Nanobody recognition of the flagellar protein FliJ

A tyrosine is the only aromatic residue in the helical site on the flagellar protein FliJ considered here. It lies between a stretch rich in glutamate and leucine and a patch where arginine and lysine mix with hydrophobic side chains. The binder is a nanobody of 126 residues. All structures are computed, and every verdict on binding comes from those models, not from measurement.

FliJ target: MRFRYSMQKIVDLKGSEKSMAEWEYAASLGRLRAEEERLEQLLNERESVESRLVAASSEPIPLSELLTLQQYIDVLNERIRRQRNGVETAADQAGECRNRLKDRMVDEKVWLNAREKALVRFRTEWLAKEQNELDEIAITRAAAAASG

Starting nanobody: QVQLQESGGGLVMTGGSLRLSCAVSGRTLSTLDRAWFRQAPGKEREFVSGMSWSDGSTYSADSVKDRFTISRDKTKNTVYLQMNSLKPEDTAVYYCAAIQGFDENFLSIDIFYQYWGQGTQVTVSS

Structure prediction before any mutation:
Amino acid sequence: MRFRYSMQKIVDLKGSEKSMAEWEYAASLGRLRAEEERLEQLLNERESVESRLVAASSEPIPLSELLTLQQYIDVLNERIRRQRNGVETAADQAGECRNRLKDRMVDEKVWLNAREKALVRFRTEWLAKEQNELDEIAITRAAAAASG
Amino acid sequence: QVQLQESGGGLVMTGGSLRLSCAVSGRTLSTLDRAWFRQAPGKEREFVSGMSWSDGSTYSADSVKDRFTISRDKTKNTVYLQMNSLKPEDTAVYYCAAIQGFDENFLSIDIFYQYWGQGTQVTVSS
Repeated sequence: MRFRYSMQKIVDLKGSEKSMAEWEYAASLGRLRAEEERLEQLLNERESVESRLVAASSEPIPLSELLTLQQYIDVLNERIRRQRNGVETAADQAGECRNRLKDRMVDEKVWLNAREKALVRFRTEWLAKEQNELDEIAITRAAAAASG
Repeated sequence: QVQLQESGGGLVMTGGSLRLSCAVSGRTLSTLDRAWFRQAPGKEREFVSGMSWSDGSTYSADSVKDRFTISRDKTKNTVYLQMNSLKPEDTAVYYCAAIQGFDENFLSIDIFYQYWGQGTQVTVSS
């Protein structure tokens, strides 16, 4: 006795689609983390330069160096603005991948549940058939004994 | 960079209580939803309890819902897991996890969580 689900190819397809969506979501999270790391590096660099400017208020440095540090902070501020947009874009893409993965998980669950119901029906029918065969054997044995 | 740090684990007798803490640090992430997962030796990681950070709604696995309570302190950016009436089967490494975008229908699924702590050991002896 062996259960063969007639829609097994569809179950397999839904499982493959879920696996692909899992991989895509994981990749999108990797990209998001990379963008977040780049932003953190820029923020740390700006903080370092700002600390040098604060220290300059208590120690003499050439005016040209002070102006150069200020110009570099302006460059860092623009890079930070662009990098924040990059993080936002990567976060939006990860959200889209997450929603696709959720959809694929729901799809697979529907088909797995349908297969489980089919399996239960198959087992119920098989058990009922086995009981009928046992009943037929008993009836045949009783009839044979009576005729004898 | 987001960092989650669990604390409060340890050894406790059956029937005892522990309170786990998870502090979240980083420049971008005060709004992430939080959850606790656990993994016993030789078992798959399983959901324990989760929380929507914005409105404070909580969700717990059936096995712990009458014994464990998740809560938060928004000013410290910290989530807590109060574990009461501990049993030997609660022995596990407990992980704090965080996700952008709350969805109560998928809170229990570990692959959705973006950030994970290193874990804290909880051991319940008889």

Residues are numbered sequentially along each chain, without an antibody numbering scheme. In the starting model, the binder's F112, in CDR3, packs against the target's tyrosine, Y25, and against R98, L101, K102 and M105. Further along the site, the binder's R27, in CDR1, meets FliJ's L43, N44 and E47. Each variant is made from the parent, the best design so far, and a substitution is carried forward only if it improves on that parent.

1. The binder with G101R, in CDR3, should bind FliJ more avidly than the parent. Glycine and arginine alike only graze the target's R98, so direct contact does not explain the gain. The binder's Q100 loses its backbone hydrogen bond to R98, but in CDR1, R27 and T28 gain backbone hydrogen bonds to the target's E40, and T28 packs against the target's L39. Replacing a flexible glycine may alter how the loops settle on the helices. G101R is carried forward.

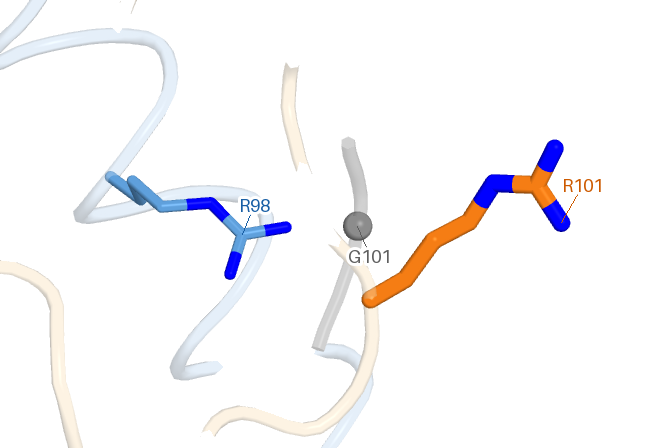
G101R beside the target's R98, with the old side chain in gray, the new one in orange and target residues in blue. Here and below, any dashes link polar atoms that lie close in one sampled model; a bond that most other predictions lack is treated as absent in the text.

2. For the D103T variant, in CDR3, the predicted affinity declines steeply. The parent's aspartate lies against the target's K102 and forms a salt bridge with it. With threonine, the model finds no reliable placement for the binder. A neutral hydroxyl cannot supply the opposite charge to lysine, which is a likely cause.

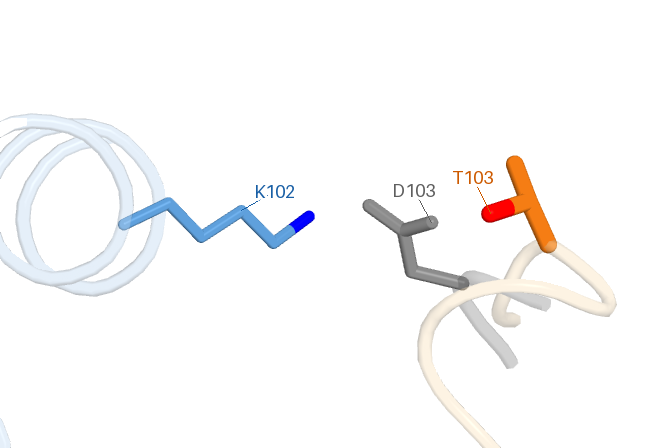
D103T near the target's K102, with the variant laid onto the parent's pose.

3. The I111F variant, in CDR3, is expected to reduce binding. Isoleucine packs against the target's E22 and L101, and phenylalanine keeps both while also reaching Y25. In CDR1, however, R27 and T28 lose their backbone hydrogen bonds to the target's E40, and T28 no longer rests against it. The ring may be accommodated only by shifting the binder at the expense of the distant loop.

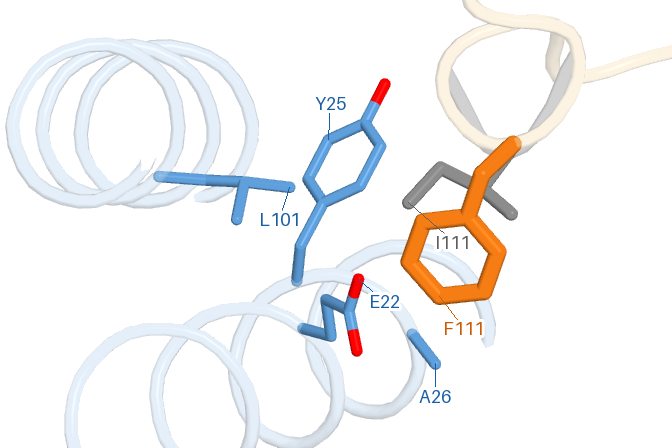
I111F with the target's E22, Y25, A26 and L101.

4. Incorporating T28I, in CDR1, is predicted to reduce affinity sharply. Threonine packs against the target's L39 and E40 and makes a backbone hydrogen bond to E40, whereas the isoleucine variant has no dependable binding pose. Both side chains branch at the beta carbon, so branching is not enough. The hydroxyl, the smaller size or both probably matter beside the glutamate.

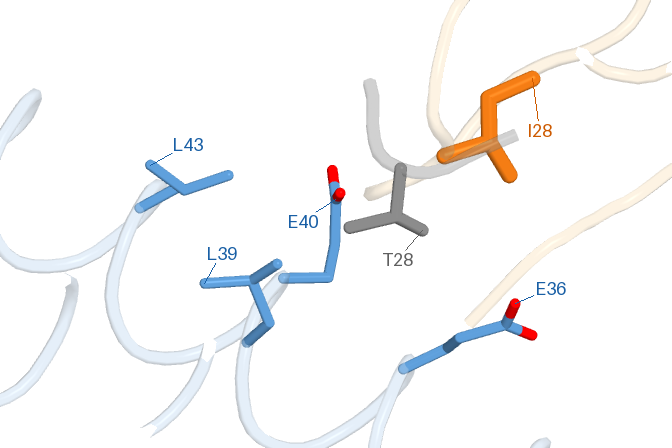
T28I laid onto the parent's pose, with the target's E36, L39, E40 and L43.

5. Variant D103N behaves in the model as a severely compromised binder. The parent's salt bridge and packing with the target's K102 give way to a complex of uncertain arrangement. Asparagine has nearly the shape of aspartate and can still form hydrogen bonds, so this comparison points to the negative charge as the property that counts.

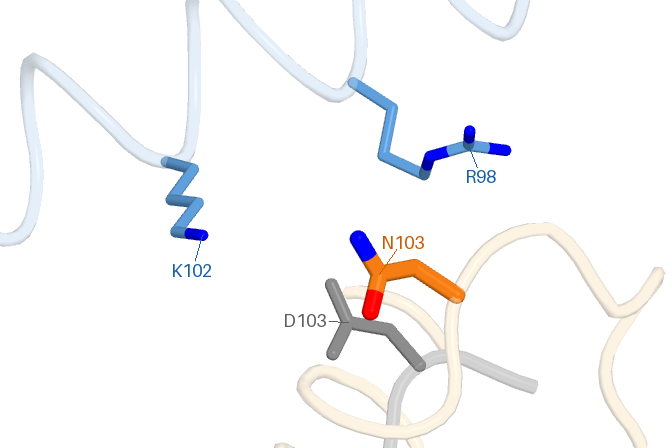
D103N with the target's R98 and K102.

6. The binder with L29F, in CDR1, should bind less avidly than the parent. The binder's leucine only brushes the target's E36, and phenylalanine makes no persistent contact with FliJ. Its neighbors R27 and T28 lose their backbone hydrogen bonds to the target's E40, along with T28's packing on that residue. The leucine may serve mainly to shape the loop, in a way that a larger, flat ring does not.

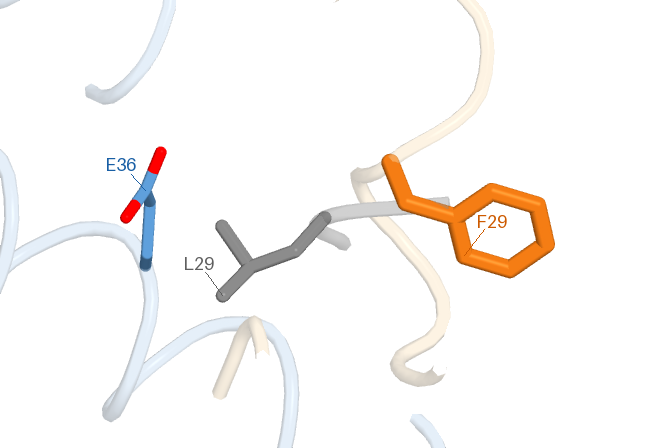
The binder's L29F substitution near the target's E36.

7. For the L29N variant, the computed affinity declines. Asparagine could in principle donate a hydrogen bond to the target's E36, but even the leucine's light contact disappears. The backbone bonds from the binder's R27 and T28 to the target's E40 are lost again, as is T28's packing on the target's L39. That aromatic and polar replacements cause similar losses suggests the loop depends on leucine's aliphatic shape.

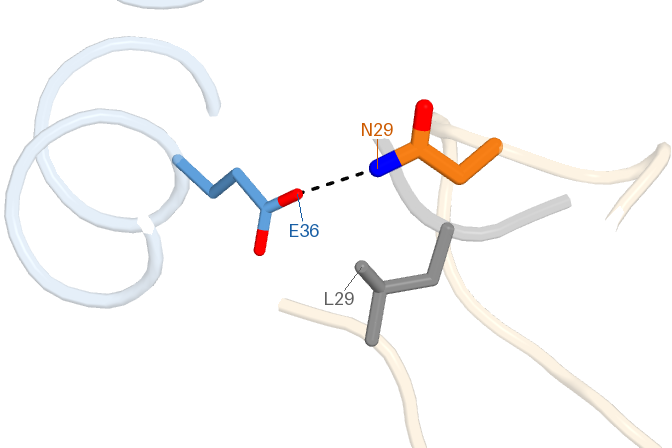
The binder's L29N substitution near the target's E36.

8. The T28Y variant is expected to reduce binding greatly. Where threonine fits against the target's L39 and E40, tyrosine leaves the binder without a credible pose. Tyrosine has a hydroxyl too, but carries it at the far end of a ring, which probably cannot fit where the main chain approaches the helix closely enough to hydrogen bond.

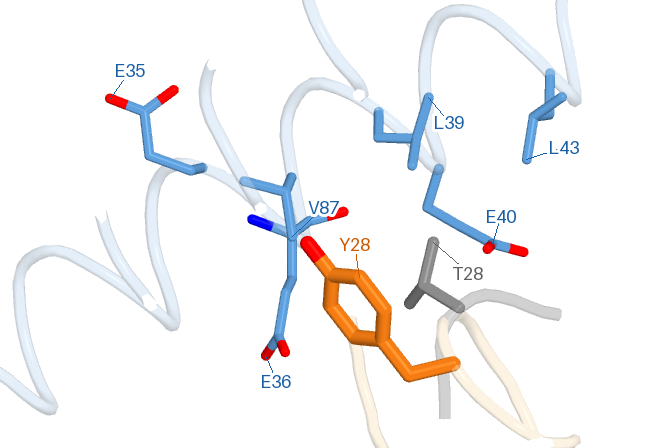
T28Y laid onto the parent's pose, with the target's E35, E36, L39, E40, L43 and V87.

9. Incorporating T28A is predicted to cut affinity severely. The model again fails to settle on a complex, so threonine's contacts with the target's L39 and E40 have no clear counterpart. Alanine is too small to crowd anything, and excess bulk therefore cannot explain every loss here. Threonine seems to contribute something of its own, plausibly compact packing together with a hydroxyl near the backbone.

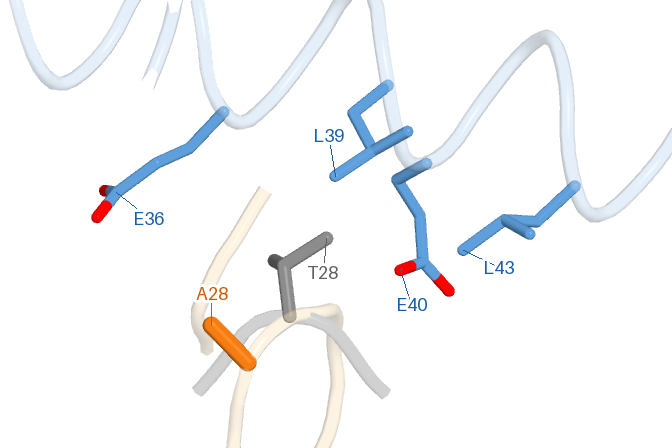
T28A laid onto the parent's pose, with the target's E36, L39, E40 and L43.

10. Variant R101W, in CDR3, is modelled as a compromised binder. Arginine scarcely meets the target's R98, while tryptophan packs against A91, A94, G95 and R98 and adds a backbone hydrogen bond to R98. Those small helix residues leave room for an indole, and the local contacts do not account for the decline. The cost may lie in CDR1, where T28 loses its backbone bond to the target's E40.

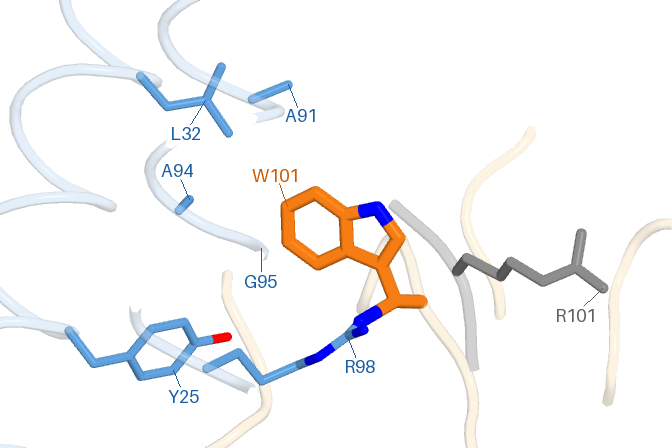
R101W with the target's Y25, L32, A91, A94, G95 and R98.

11. The binder with Y115S, in CDR3, should bind less avidly than the parent. Tyrosine rests against the target's R33 and hydrogen bonds to E36. Serine keeps a hydroxyl but makes no lasting contact, and the binder's T28 also loses its backbone bond to the target's E40. The ring appears to provide both a surface for the arginine and the reach to bring a hydroxyl to the glutamate.

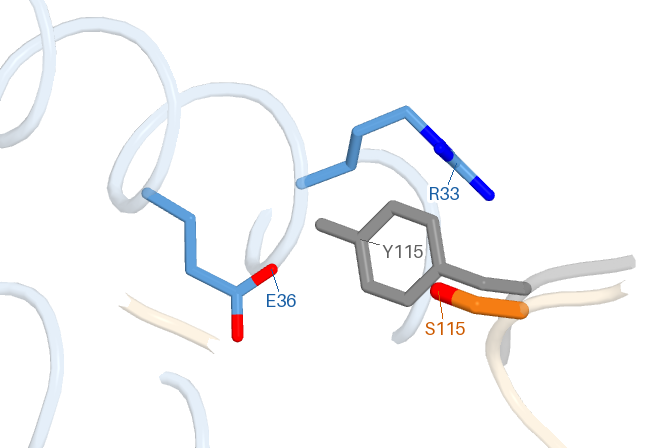
Y115S with the target's R33 and E36.

12. For the D103G variant, the predicted affinity falls a long way. Glycine removes the side chain that packs and pairs with the target's K102, and no trustworthy pose emerges. Added loop flexibility may contribute, but the simplest reading is the one shared with threonine and asparagine: none of them offers the lysine a negative charge.

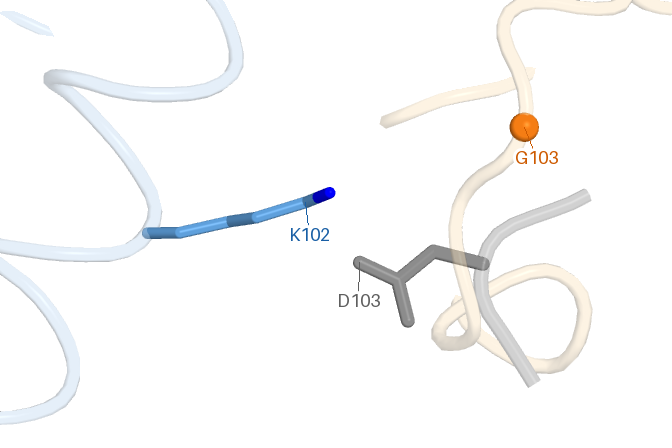
D103G near the target's K102, with the variant laid onto the parent's pose.

13. The Q114K variant, in CDR3, is expected to reduce binding drastically. Glutamine packs against the target's L29 and makes a backbone hydrogen bond to the target's R33. With lysine, the binder's position becomes uncertain. A positive charge close to R33 may be repelled despite the nearby E36, though without a firm pose this remains conjecture.

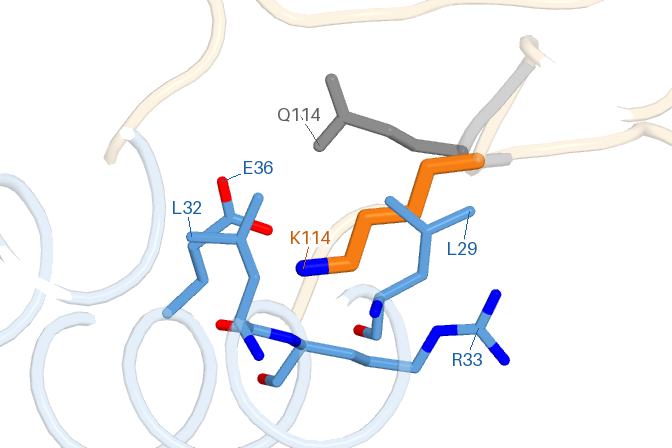
Q114K laid onto the parent's pose, with the target's L29, L32, R33 and E36.

14. Incorporating F106W, in CDR3, is predicted to boost affinity. Phenylalanine packs only against the target's K102, while tryptophan extends over the target's M105 and V106 as well. The binder's D103 gives up its packing on K102 but retains the salt bridge. The broader ring probably helps by covering a hydrophobic patch that phenylalanine does not reach. F106W joins G101R in the parent.

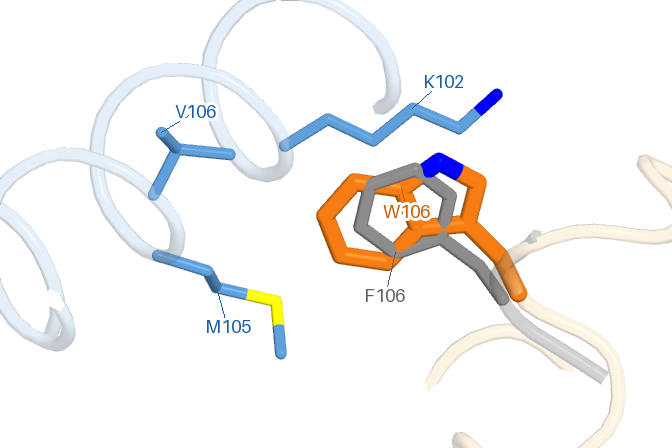
The binder's F106W substitution with the target's K102, M105 and V106.

15. Variant I111F, now made in the parent carrying W106, is modelled as a badly compromised binder. Isoleucine here packs only against the target's E22, and phenylalanine adds the target's Y25 and L101. The binder's R27 gains packing on the target's N44, but T28 loses its backbone and side-chain hydrogen bonds to E40 and its packing there. In both backgrounds, a larger contact at position 111 seems to come at the price of the CDR1 hold on E40.

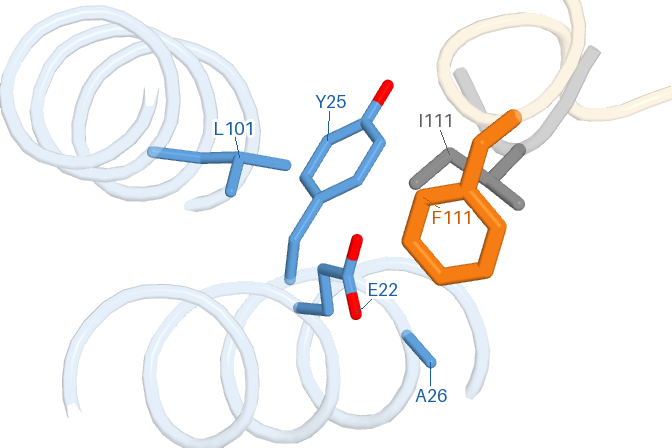
I111F in the W106 background, with the target's E22, Y25, A26 and L101.

16. The binder with R27K, in CDR1, should bind about as avidly as the parent. Lysine preserves the salt bridge to the target's E47, the hydrogen bond to N44, the packing on L43 and the backbone bond to E40. It gives up arginine's hydrogen bond to the L43 backbone and gains packing on E40. A long, positively charged side chain of either kind appears sufficient, and the parent keeps its arginine.

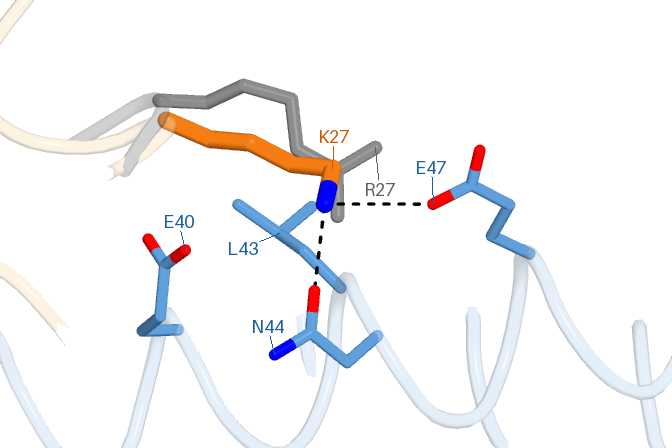
R27K with the target's E40, L43, N44 and E47.

17. For the T28N variant, the computed affinity declines markedly. In this parent, threonine packs against the target's L39 and E40 and bonds to E40 through both backbone and side chain. Asparagine holds no consistent contact, and the binder's R27 loses its backbone bond to E40 and its hydrogen bond and packing with the target's L43. Polarity alone seems insufficient without threonine's particular geometry.

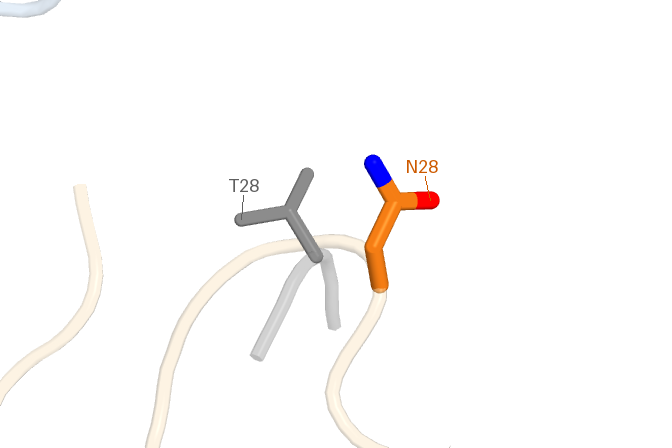
T28N with the parent laid onto the variant's pose and no target residue close enough to be drawn.

18. The Q100R variant, in CDR3, is expected to improve binding. Glutamine offers a hydrogen bond to the target's E36. Arginine forms salt bridges with both E36 and E88 and packs against the target's L32 and A91. The binder's R101 also gains a backbone hydrogen bond to the target's R98, and Q114 a hydrogen bond to E36. Arginine likely suits this spot because its aliphatic stem covers nonpolar surface while its charged tip links the glutamates. Q100R is carried forward.

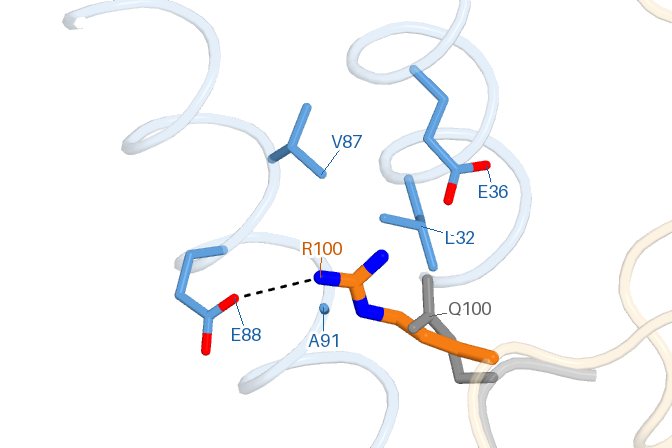
Q100R with the target's L32, E36, V87, E88 and A91.

The best design overall is Q100R/G101R/F106W. It is predicted to bind far better than the starting nanobody, and its interface is modelled with confidence.

Final nanobody: QVQLQESGGGLVMTGGSLRLSCAVSGRTLSTLDRAWFRQAPGKEREFVSGMSWSDGSTYSADSVKDRFTISRDKTKNTVYLQMNSLKPEDTAVYYCAAIRRFDENWLSIDIFYQYWGQGTQVTVSS

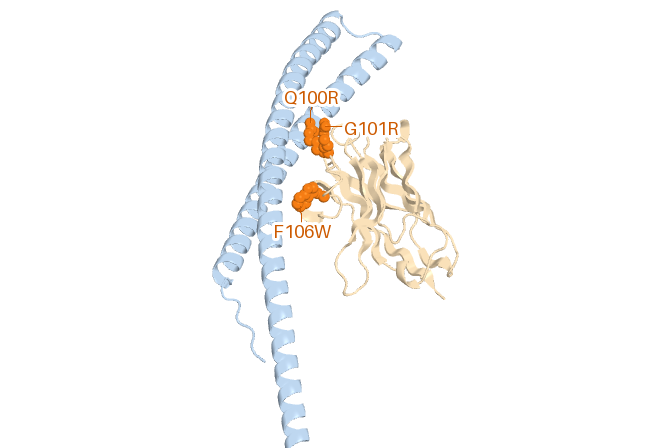
The whole final complex, with FliJ in pale blue, the binder in pale orange and the side chains that differ from the start as orange spheres.

The predictions favor a binder that matches charge along the FliJ helices while keeping both CDR1 and CDR3 seated. In CDR1, they call for arginine or lysine at 27 opposite the target's E47, threonine at 28 against L39 and E40, and leucine at 29, apparently to support the loop.

In CDR3, they favor arginine at 100 between the target's E36 and E88, aspartate at 103 opposite K102, and tryptophan at 106 over K102, M105 and V106. Arginine is preferred at 101, for reasons its contacts leave unclear. Isoleucine at 111 suits the surface by the target's E22, and glutamine at 114 and tyrosine at 115 suit the region of R33 and E36. The binder's F112 packs broadly around the target's Y25, and I109 against M105, although no variant tests either.

The changes to avoid, on these predictions, are neutralizing D103, replacing T28 or the binder's L29, placing lysine at 114 and shortening Y115 to serine. Added aromatic bulk is favored at 106 but not at 101 or 111, where the new packing comes with a looser hold of CDR1 on the target's E40.